Substitutions in a minibinder against an archaeal PadR domain

The target was the transcription regulator PadR N-terminal domain-containing protein from Candidatus Bathyarchaeota archaeon.

Target sequence: MGEGYNNVYSLPPTTSHPENSGVKNKLFHSIPFNWFEFMEAGRTLIHFTLRSLNRIIILSLLSRASLSGYRVTKEMRRITGRKYNVGVIYPILYQLEGDGLILGEWVEQGRRRIKKYSITEKGRRLLQEVREFFKGPIREILLDLLGNESSE

Starting binder: MDEFRRKFAELSPEGQEELIAKLIRIMPFDPEQREAIRAFLSDESPGQEARLYERLAPEQIEDFRMFLEDYFQ

Co-folded model of the target and the binder:
């Protein structure tokens, strides 16, 4: 039950428009800066950035190894520092599988079975297109965001 | 797990079926595993927990626990 339309972002109900954000001490003629709205906007931006990257990160993980949904969840938590639960990760796996980007296979171990996922050739081609996109002009902006760590 | 079995028992019959349906829709289980999960949640006899651990891989047990934690939050 994926919601492809769920990318529509609803604005917070606290203001009719964000132009009036901020809190200023004692200067009643200044445009107020709302610190809570600023901090909330920052958390929202990070949240949607990670949501946009989840599919790419999961594809990259599965290009390196065949993993169960449990392992994908653990790796996503480790990489992003964010809490993920089964209600977030497994629907993404189903979407990727439905798109033919990954393949789920039941693996037997004794009397038990667990489903593991691996990337398909279609998935690898998509990752290559993503790689080429990030190697293009956007690369310099991303390196600026990271500072001068290891630019070549 | 005892806390979650109690919370499950407090659900209406319709709520119990809704939880199980959501769990099965979200996480991949084979039919034998589904039966073990249903028996574990619905029957508090001592053998049902042992049967659950016998049928589900450790990673599935952890995912099942995570689902229950999220569902009852």
């Amino acid at each position: 039950m994926g919601e492809g339309y769920n990318n529509v972002y609803s604005l917070p109900p606290t203001t009719s428009h964000p132009e009036n954000s901020g809190v200023k001490n004692k200067l009643f003629h200044s445009i107020p800066f709302n610190w809570f709205e600023f901090m909330e906007a920052g958390r929202t931006l990070i949240h949607f950035t990670l949501r946009s990257l989840n599919r790419i990160i999961i594809l990259s993980l599965l290009s390196r190894a065949s993993l169960s949904g449990y392992r994908v969840t653990k790796e996503m938590r480790r990489i992003t520092g964010r809490k993920y639960n089964v209600g977030v990760i497994y629907p993404i796996l189903y979407q990727l599988e439905g798109d033919g980007l990954i393949l789920g296979e039941w693996v037997e171990q004794g009397r038990r079975r667990i489903k593991k996922y691996s990337i398909t050739e279609k998935g690898r081609r998509l990752l290559q297109e993503v790689r080429e996109f990030f190697k293009g002009p956007i690369r310099e902006i991303l390196l600026d965001l990271l500072g001068n760590e290891s630019s070549e | 797990m005892d806390e979650f079995r109690r919370k499950f028992a407090e659900l209406s019959p319709e709520g119990q079926e809704e939880l199980i349906a959501k769990l099965i829709r979200i996480m991949p289980f084979d039919p034998e595993q589904r039966e073990a999960i249903r028996a574990f949640l619905s029957d508090e006899s001592p053998g049902q927990e042992a049967r659950l651990y016998e049928r589900l891989a450790p990673e599935q047990i952890e995912d099942f626990r995570m689902f229950l934690e999220d569902y009852f939050q």

All structures and binding effects described here were computed, and none was measured in an experiment.

Round 1. The binder received threonine in place of both Pro58 and Asp63. Pro58 had only grazed the target's Arg112, whereas Asp63 had packed against its Tyr70, Val86 and Tyr90 and hydrogen-bonded to Tyr90. The variant was predicted to bind far worse than the starting design, which remained the incumbent. No reliable pose emerged. Losing the carboxylate's hydrogen bond was a plausible cause, though removing the proline could also have mattered.

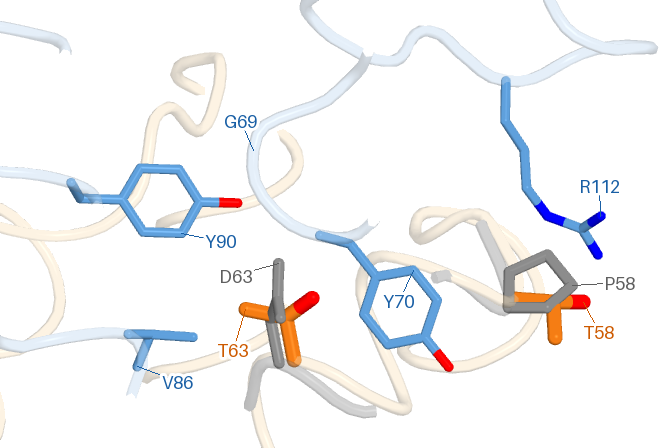
Threonines in place of binder Pro58 and Asp63 near target Tyr70, Val86, Tyr90 and Arg112, with old side chains gray, new ones orange and target residues blue. These views use one predicted model apiece and draw its polar contacts as dashes; the discussion ignores those that don't recur across predictions.

Round 2. Arginine went in place of Ala57, a loop residue that brushed the target's Arg112 and Ile114, and serine in place of Asp63, Tyr90's hydrogen-bond partner. A much weaker binder was expected, and the pair was dropped. The complex could not be modelled with confidence. Serine may have been too short to replace aspartate, or the new arginine may have been repelled by the target's arginines.

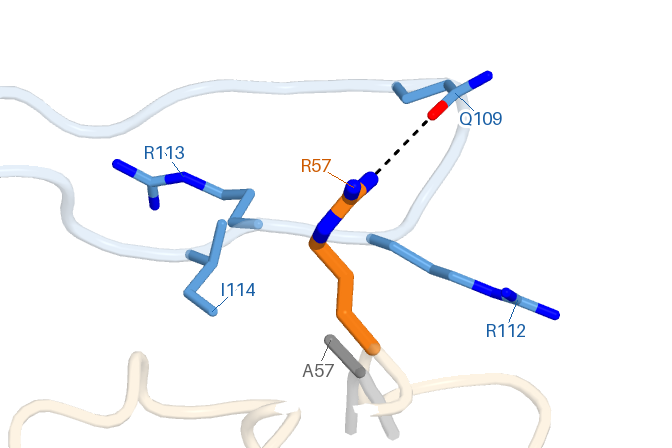
Arginine in place of binder Ala57, beside target Gln109, Arg112, Arg113 and Ile114.

Round 3. Leucine was tried in place of Ile26 in helix 2, which had rested on the target's Val86, Gly87 and Tyr90 and made a backbone hydrogen bond to Tyr94. This design was predicted to bind better and became the incumbent. Leu26 kept those contacts and added the target's Pro91, while the binder's Ala57 now packed against target Ile114. Branching farther from the backbone probably let leucine cover this nonpolar patch more fully.

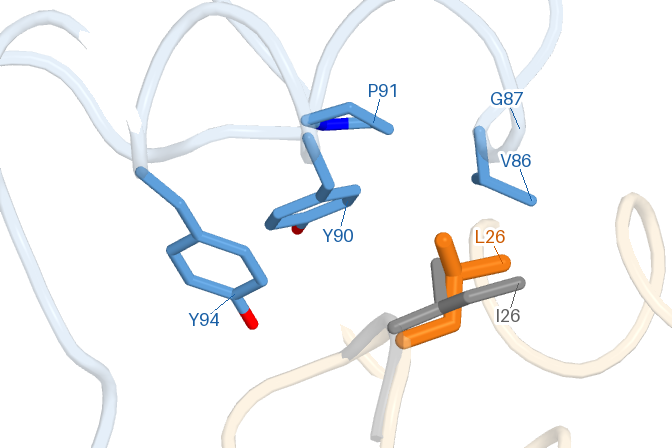
Leucine in place of binder Ile26, with target Val86, Gly87, Tyr90, Pro91 and Tyr94.

Round 4. This round put leucine in place of Ala57, which touched the target's Ile114, and aspartate in place of Glu59, which hydrogen-bonded to its Ser68 and packed on Tyr70 and Ile114. The result was expected to be a stronger binder, so both were carried forward. Leu57 spread across target Gln109, Arg112 and Ile114. Asp59 kept Ser68 and Tyr70, left Ile114, and packed against Arg71 with a salt bridge. The binder's Met66 gained target Tyr70, while its Glu54 lost a backbone hydrogen bond to Arg112. Broader packing and charge pairing could each have helped.

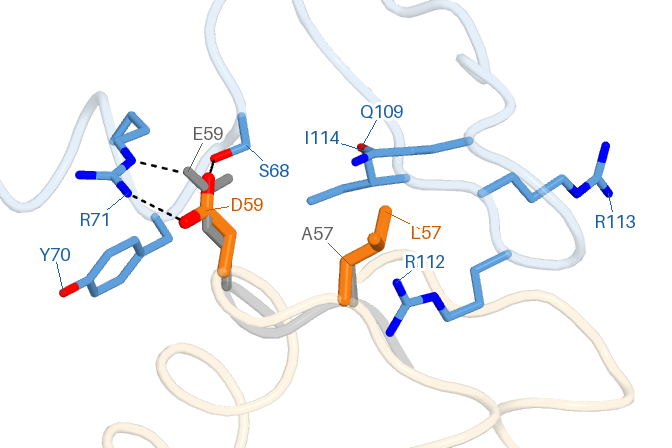
Leucine and aspartate in place of binder Ala57 and Glu59, among target Ser68, Tyr70, Arg71, Gln109, Arg112 and Ile114.

Round 5. Leucine was put in place of Phe4, a helix 1 residue with no lasting target contact. Predicted binding was about the same, and the incumbent stayed. Leu4 made no steady contact either, which likely explained the indifference, although the binder's Met27 slipped off target Val86.

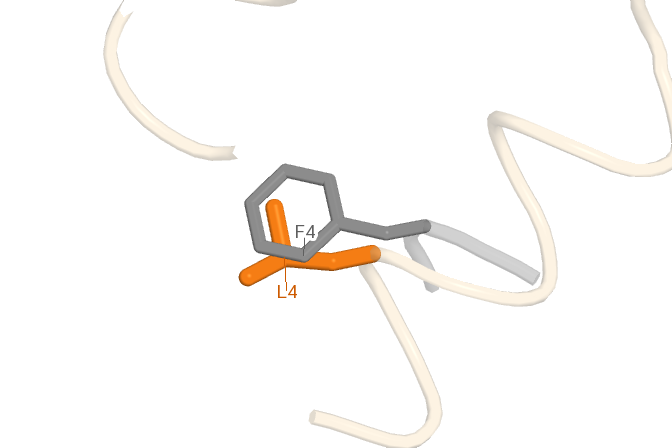
Leucine in place of binder Phe4, with no target residue close enough to draw.

Round 6. Glutamate returned in place of Asp59, the partner of target Ser68, Tyr70 and Arg71. The variant was expected to bind about as well as the incumbent, and aspartate was retained. Glu59 kept the Ser68 hydrogen bond and the packing, and reached Ile114 but lacked the salt bridge. Nearby, the binder's Asp63 gained Val86 and its Met66 traded Tyr70 for Asn85. Either acid apparently suited the site, so shortening this residue was unlikely to explain round 4 alone.

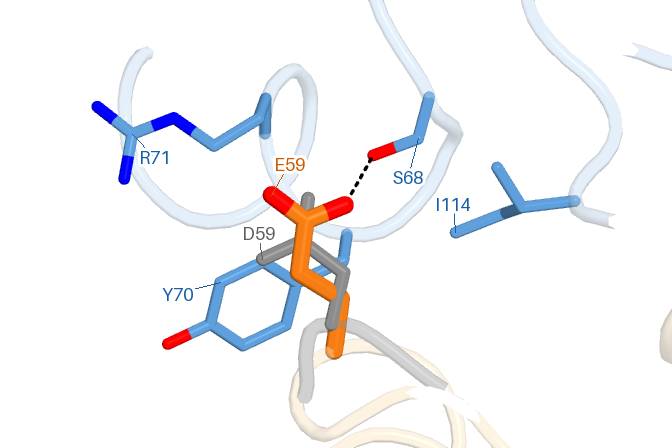
Glutamate in place of binder Asp59, with target Ser68, Tyr70, Arg71 and Ile114.

Round 7. The substitutions were glycine in place of Phe29, which skimmed the target's Trp106, and tyrosine in place of Phe67, which leaned on its Val86. The design was predicted to bind much worse and was set aside. It had no dependable pose. Glycine might have loosened the binder's loop, or the tyrosine hydroxyl might have been buried in nonpolar surroundings; the effects could not be separated.

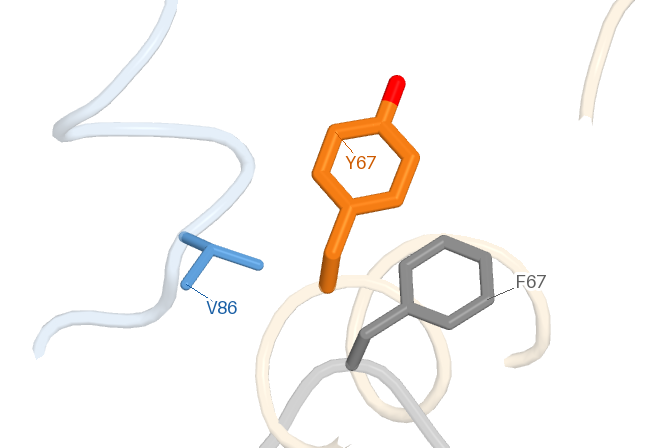
Tyrosine in place of binder Phe67, next to target Val86.

Round 8. Glutamate was introduced in place of Pro28, a loop residue nestled against the target's Tyr90, Trp106 and Lys115. That single substitution was expected to give a far weaker binder, and proline stayed. No convincing complex was found. Proline's rigid, nonpolar ring probably both shaped the loop and fitted the aromatic side chains, jobs a flexible acid would do poorly even with a lysine nearby.

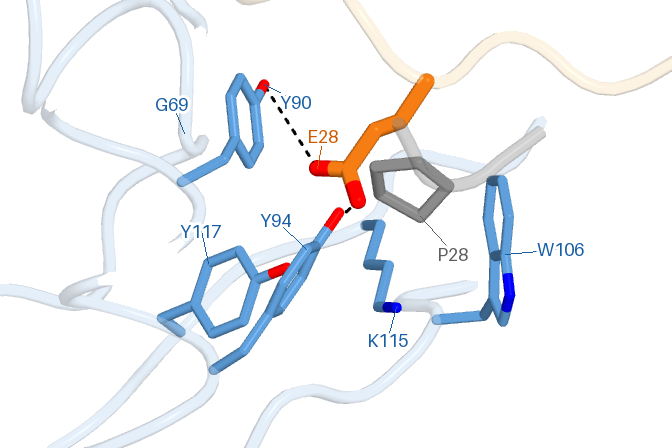
Glutamate in place of binder Pro28, near target Tyr90, Tyr94, Trp106, Lys115 and Tyr117.

Round 9. Proline went in place of Leu56, a loop residue that made a backbone hydrogen bond to the target's Arg112. The variant was predicted to bind far worse, leaving the incumbent unchanged. Its placement on the target was uncertain. Proline restricts the backbone and lacks an amide hydrogen, so it may have distorted the stretch that met Arg112.

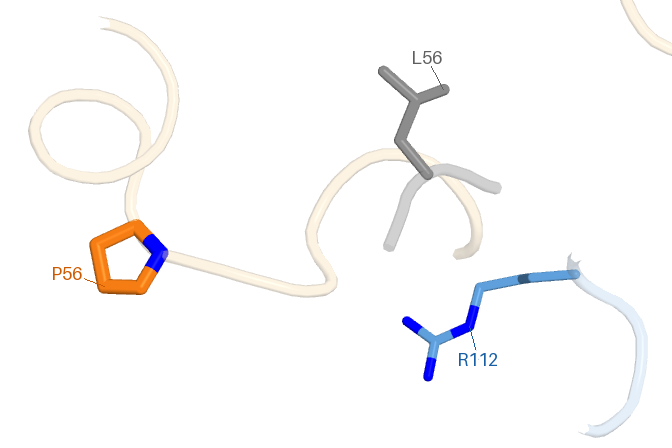
Proline in place of binder Leu56 near target Arg112, with the variant laid onto the earlier design's pose.

Round 10. Valine was tested in place of Leu57, which lay across the target's Gln109, Arg112 and Ile114. No real change in binding was predicted, and leucine remained. Val57 touched the same residues, and the binder's Asp59 picked up Ile114, suggesting that a smaller aliphatic group served equally well.

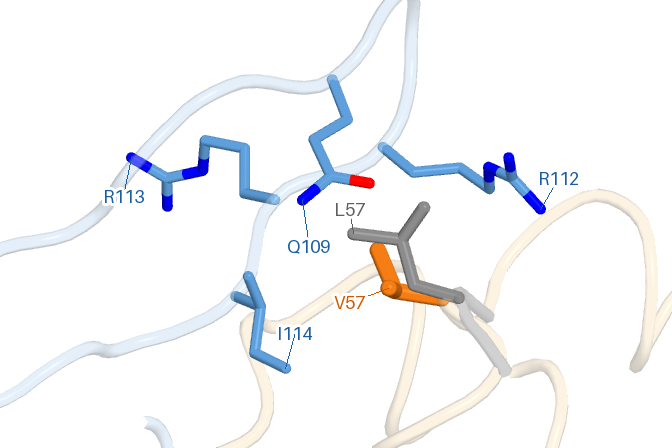
Valine in place of binder Leu57, with target Gln109, Arg112, Arg113 and Ile114.

Round 11. The binder took methionine in place of Pro28, which sat against target Tyr90, Trp106 and Lys115, and threonine in place of Phe29, at the edge of Trp106. A much weaker binder was the expectation, and neither was kept. The model gave no trustworthy pose. Together with round 8, this hinted that proline's shape mattered beyond being nonpolar, but losing Phe29, as in round 7, could also have been responsible.

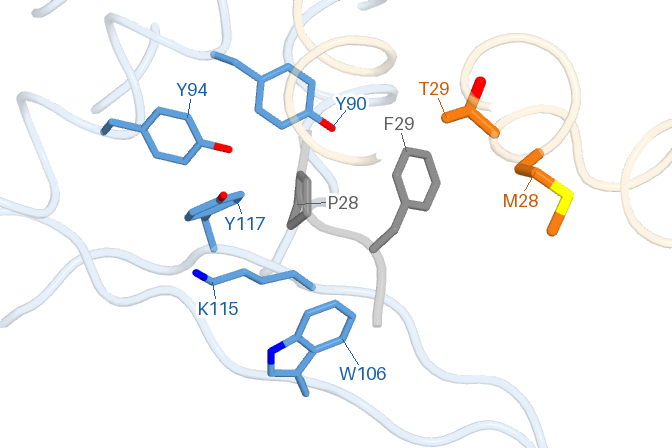
Methionine and threonine in place of binder Pro28 and Phe29 near target Tyr90, Trp106 and Lys115, with the variant laid onto the earlier design's pose.

Round 12. Isoleucine came back in place of Leu26, which covered target Val86, Gly87, Tyr90 and Pro91, and alanine in place of Leu57, which covered Gln109, Arg112 and Ile114. The combination was predicted to bind worse, so both leucines stayed. Ile26 lost Gly87 and Pro91 but held the backbone bond to Tyr94. Ala57 lost Gln109, while the binder's Asp59 gained Ile114. Thinner packing at position 26 fitted round 3, though both substitutions could have contributed.

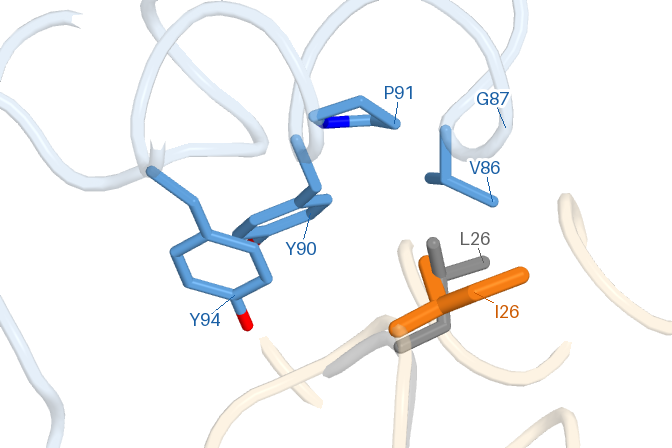
Isoleucine in place of binder Leu26, with target Val86, Gly87, Tyr90, Pro91 and Tyr94.

Round 13. Valine was put in place of Phe64, a helix 5 residue without steady target contact. The variant was expected to be a stronger binder and took over as incumbent. Val64 had no steady contact either, and the binder's Phe67 came off target Val86. The contacts did not explain the gain; a shift in the binder's internal packing was one possibility.

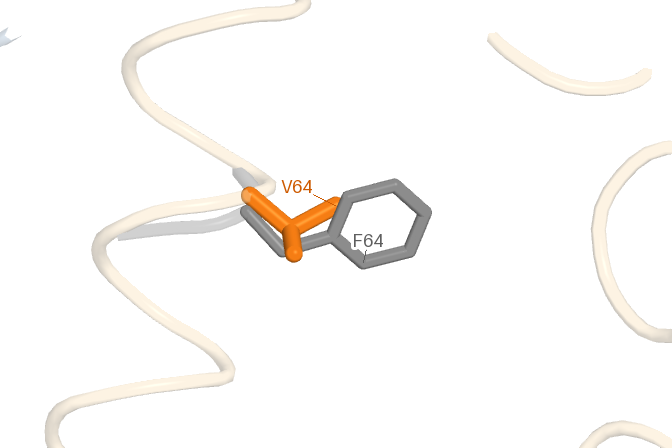
Valine in place of binder Phe64, with no target residue near enough to show.

Round 14. Histidine went in place of Arg25, a helix 2 residue that only glanced off the target's Tyr94. Binding was predicted to be essentially unchanged, and arginine was kept. His25 made no lasting contact, so this peripheral side chain probably contributed little.

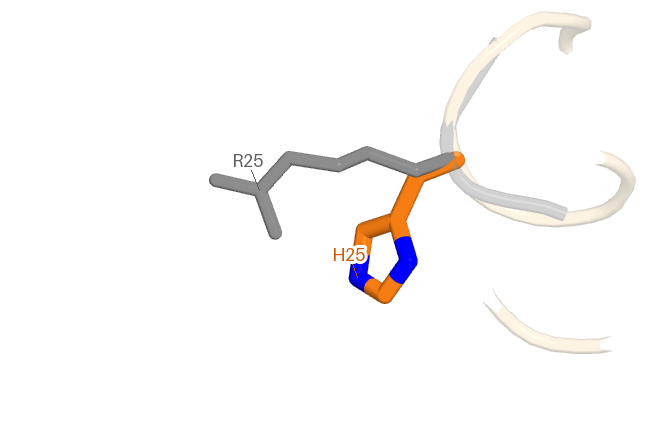
Histidine in place of binder Arg25, with no target residue within drawing range.

Round 15. Alanine alone was tried in place of Leu57, which by then touched target Gln109, Arg112, Arg113 and Ile114. The design was expected to bind about equally well, and the incumbent held. Ala57 kept only Ile114, but the binder's Glu54 regained its backbone bond to Arg112 and Asp59 reached Ile114, perhaps in compensation. This pointed to position 26 as the likelier cause in round 12, and left the gain in round 4 attributable to neither substitution alone.

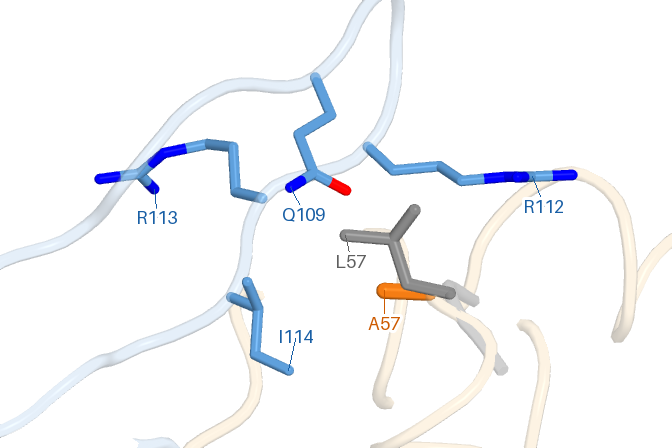
Alanine in place of binder Leu57, beside target Gln109, Arg112, Arg113 and Ile114.

Round 16. Tyrosine was introduced in place of Asp59, which hydrogen-bonded to target Ser68, packed on Tyr70 and Arg71, and formed a salt bridge with Arg71. The variant was predicted to bind much worse and was discarded. No credible pose was obtained. A bulky neutral ring probably crowded a site that had accepted either acid.

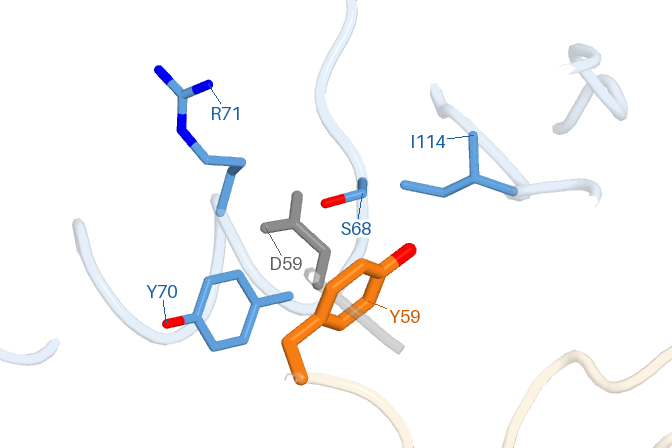
Tyrosine in place of binder Asp59, among target Ser68, Tyr70, Arg71 and Ile114.

The best design came from round 13 and carried Leu26, Leu57, Asp59 and Val64. It was predicted to bind far better than the start, with a confidently modelled interface.

Final binder: MDEFRRKFAELSPEGQEELIAKLIRLMPFDPEQREAIRAFLSDESPGQEARLYERLLPDQIEDVRMFLEDYFQ

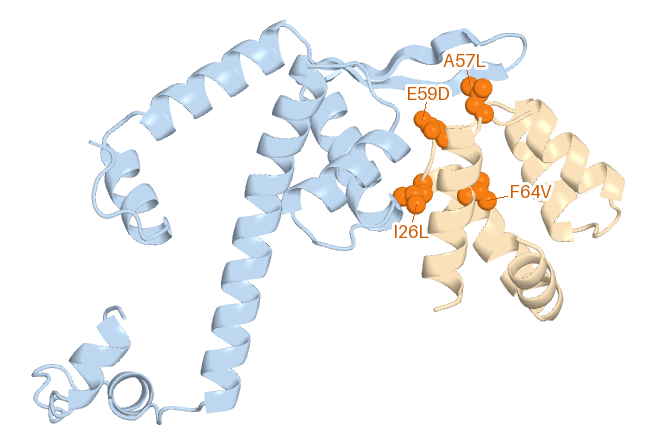
The final complex, with the target pale blue, the binder pale orange and side chains that differ from the start as orange spheres.

For this target, the predictions favored nonpolar packing around its Tyr90: leucine rather than isoleucine at binder position 26, with Met27 alongside and proline at 28 against Trp106. They favored an acid at binder position 59, facing target Ser68 and Arg71. Binder Asp63, hydrogen-bonded to Tyr90, looked worth keeping, though it was never changed alone. Binder position 57 accepted alanine, valine or leucine, and valine was preferred to phenylalanine at 64 for unclear reasons.

The binder's Asp30, Gln33, Tyr53, Leu56 and Gln60 held the target's Arg112 and Arg113 through a salt bridge and hydrogen bonds involving backbone atoms. Its Glu62, Met66 and Asp70 covered target Tyr70, Thr73, Arg77 and Asn85. Of these binder residues, only Leu56 was varied.

The predictions argued against glutamate at binder position 28, proline at 56 and tyrosine at 59. Replacing Phe29 or Asp63, or introducing Met28, Arg57, Thr58 or Tyr67, also looked risky, but that evidence came only from paired substitutions.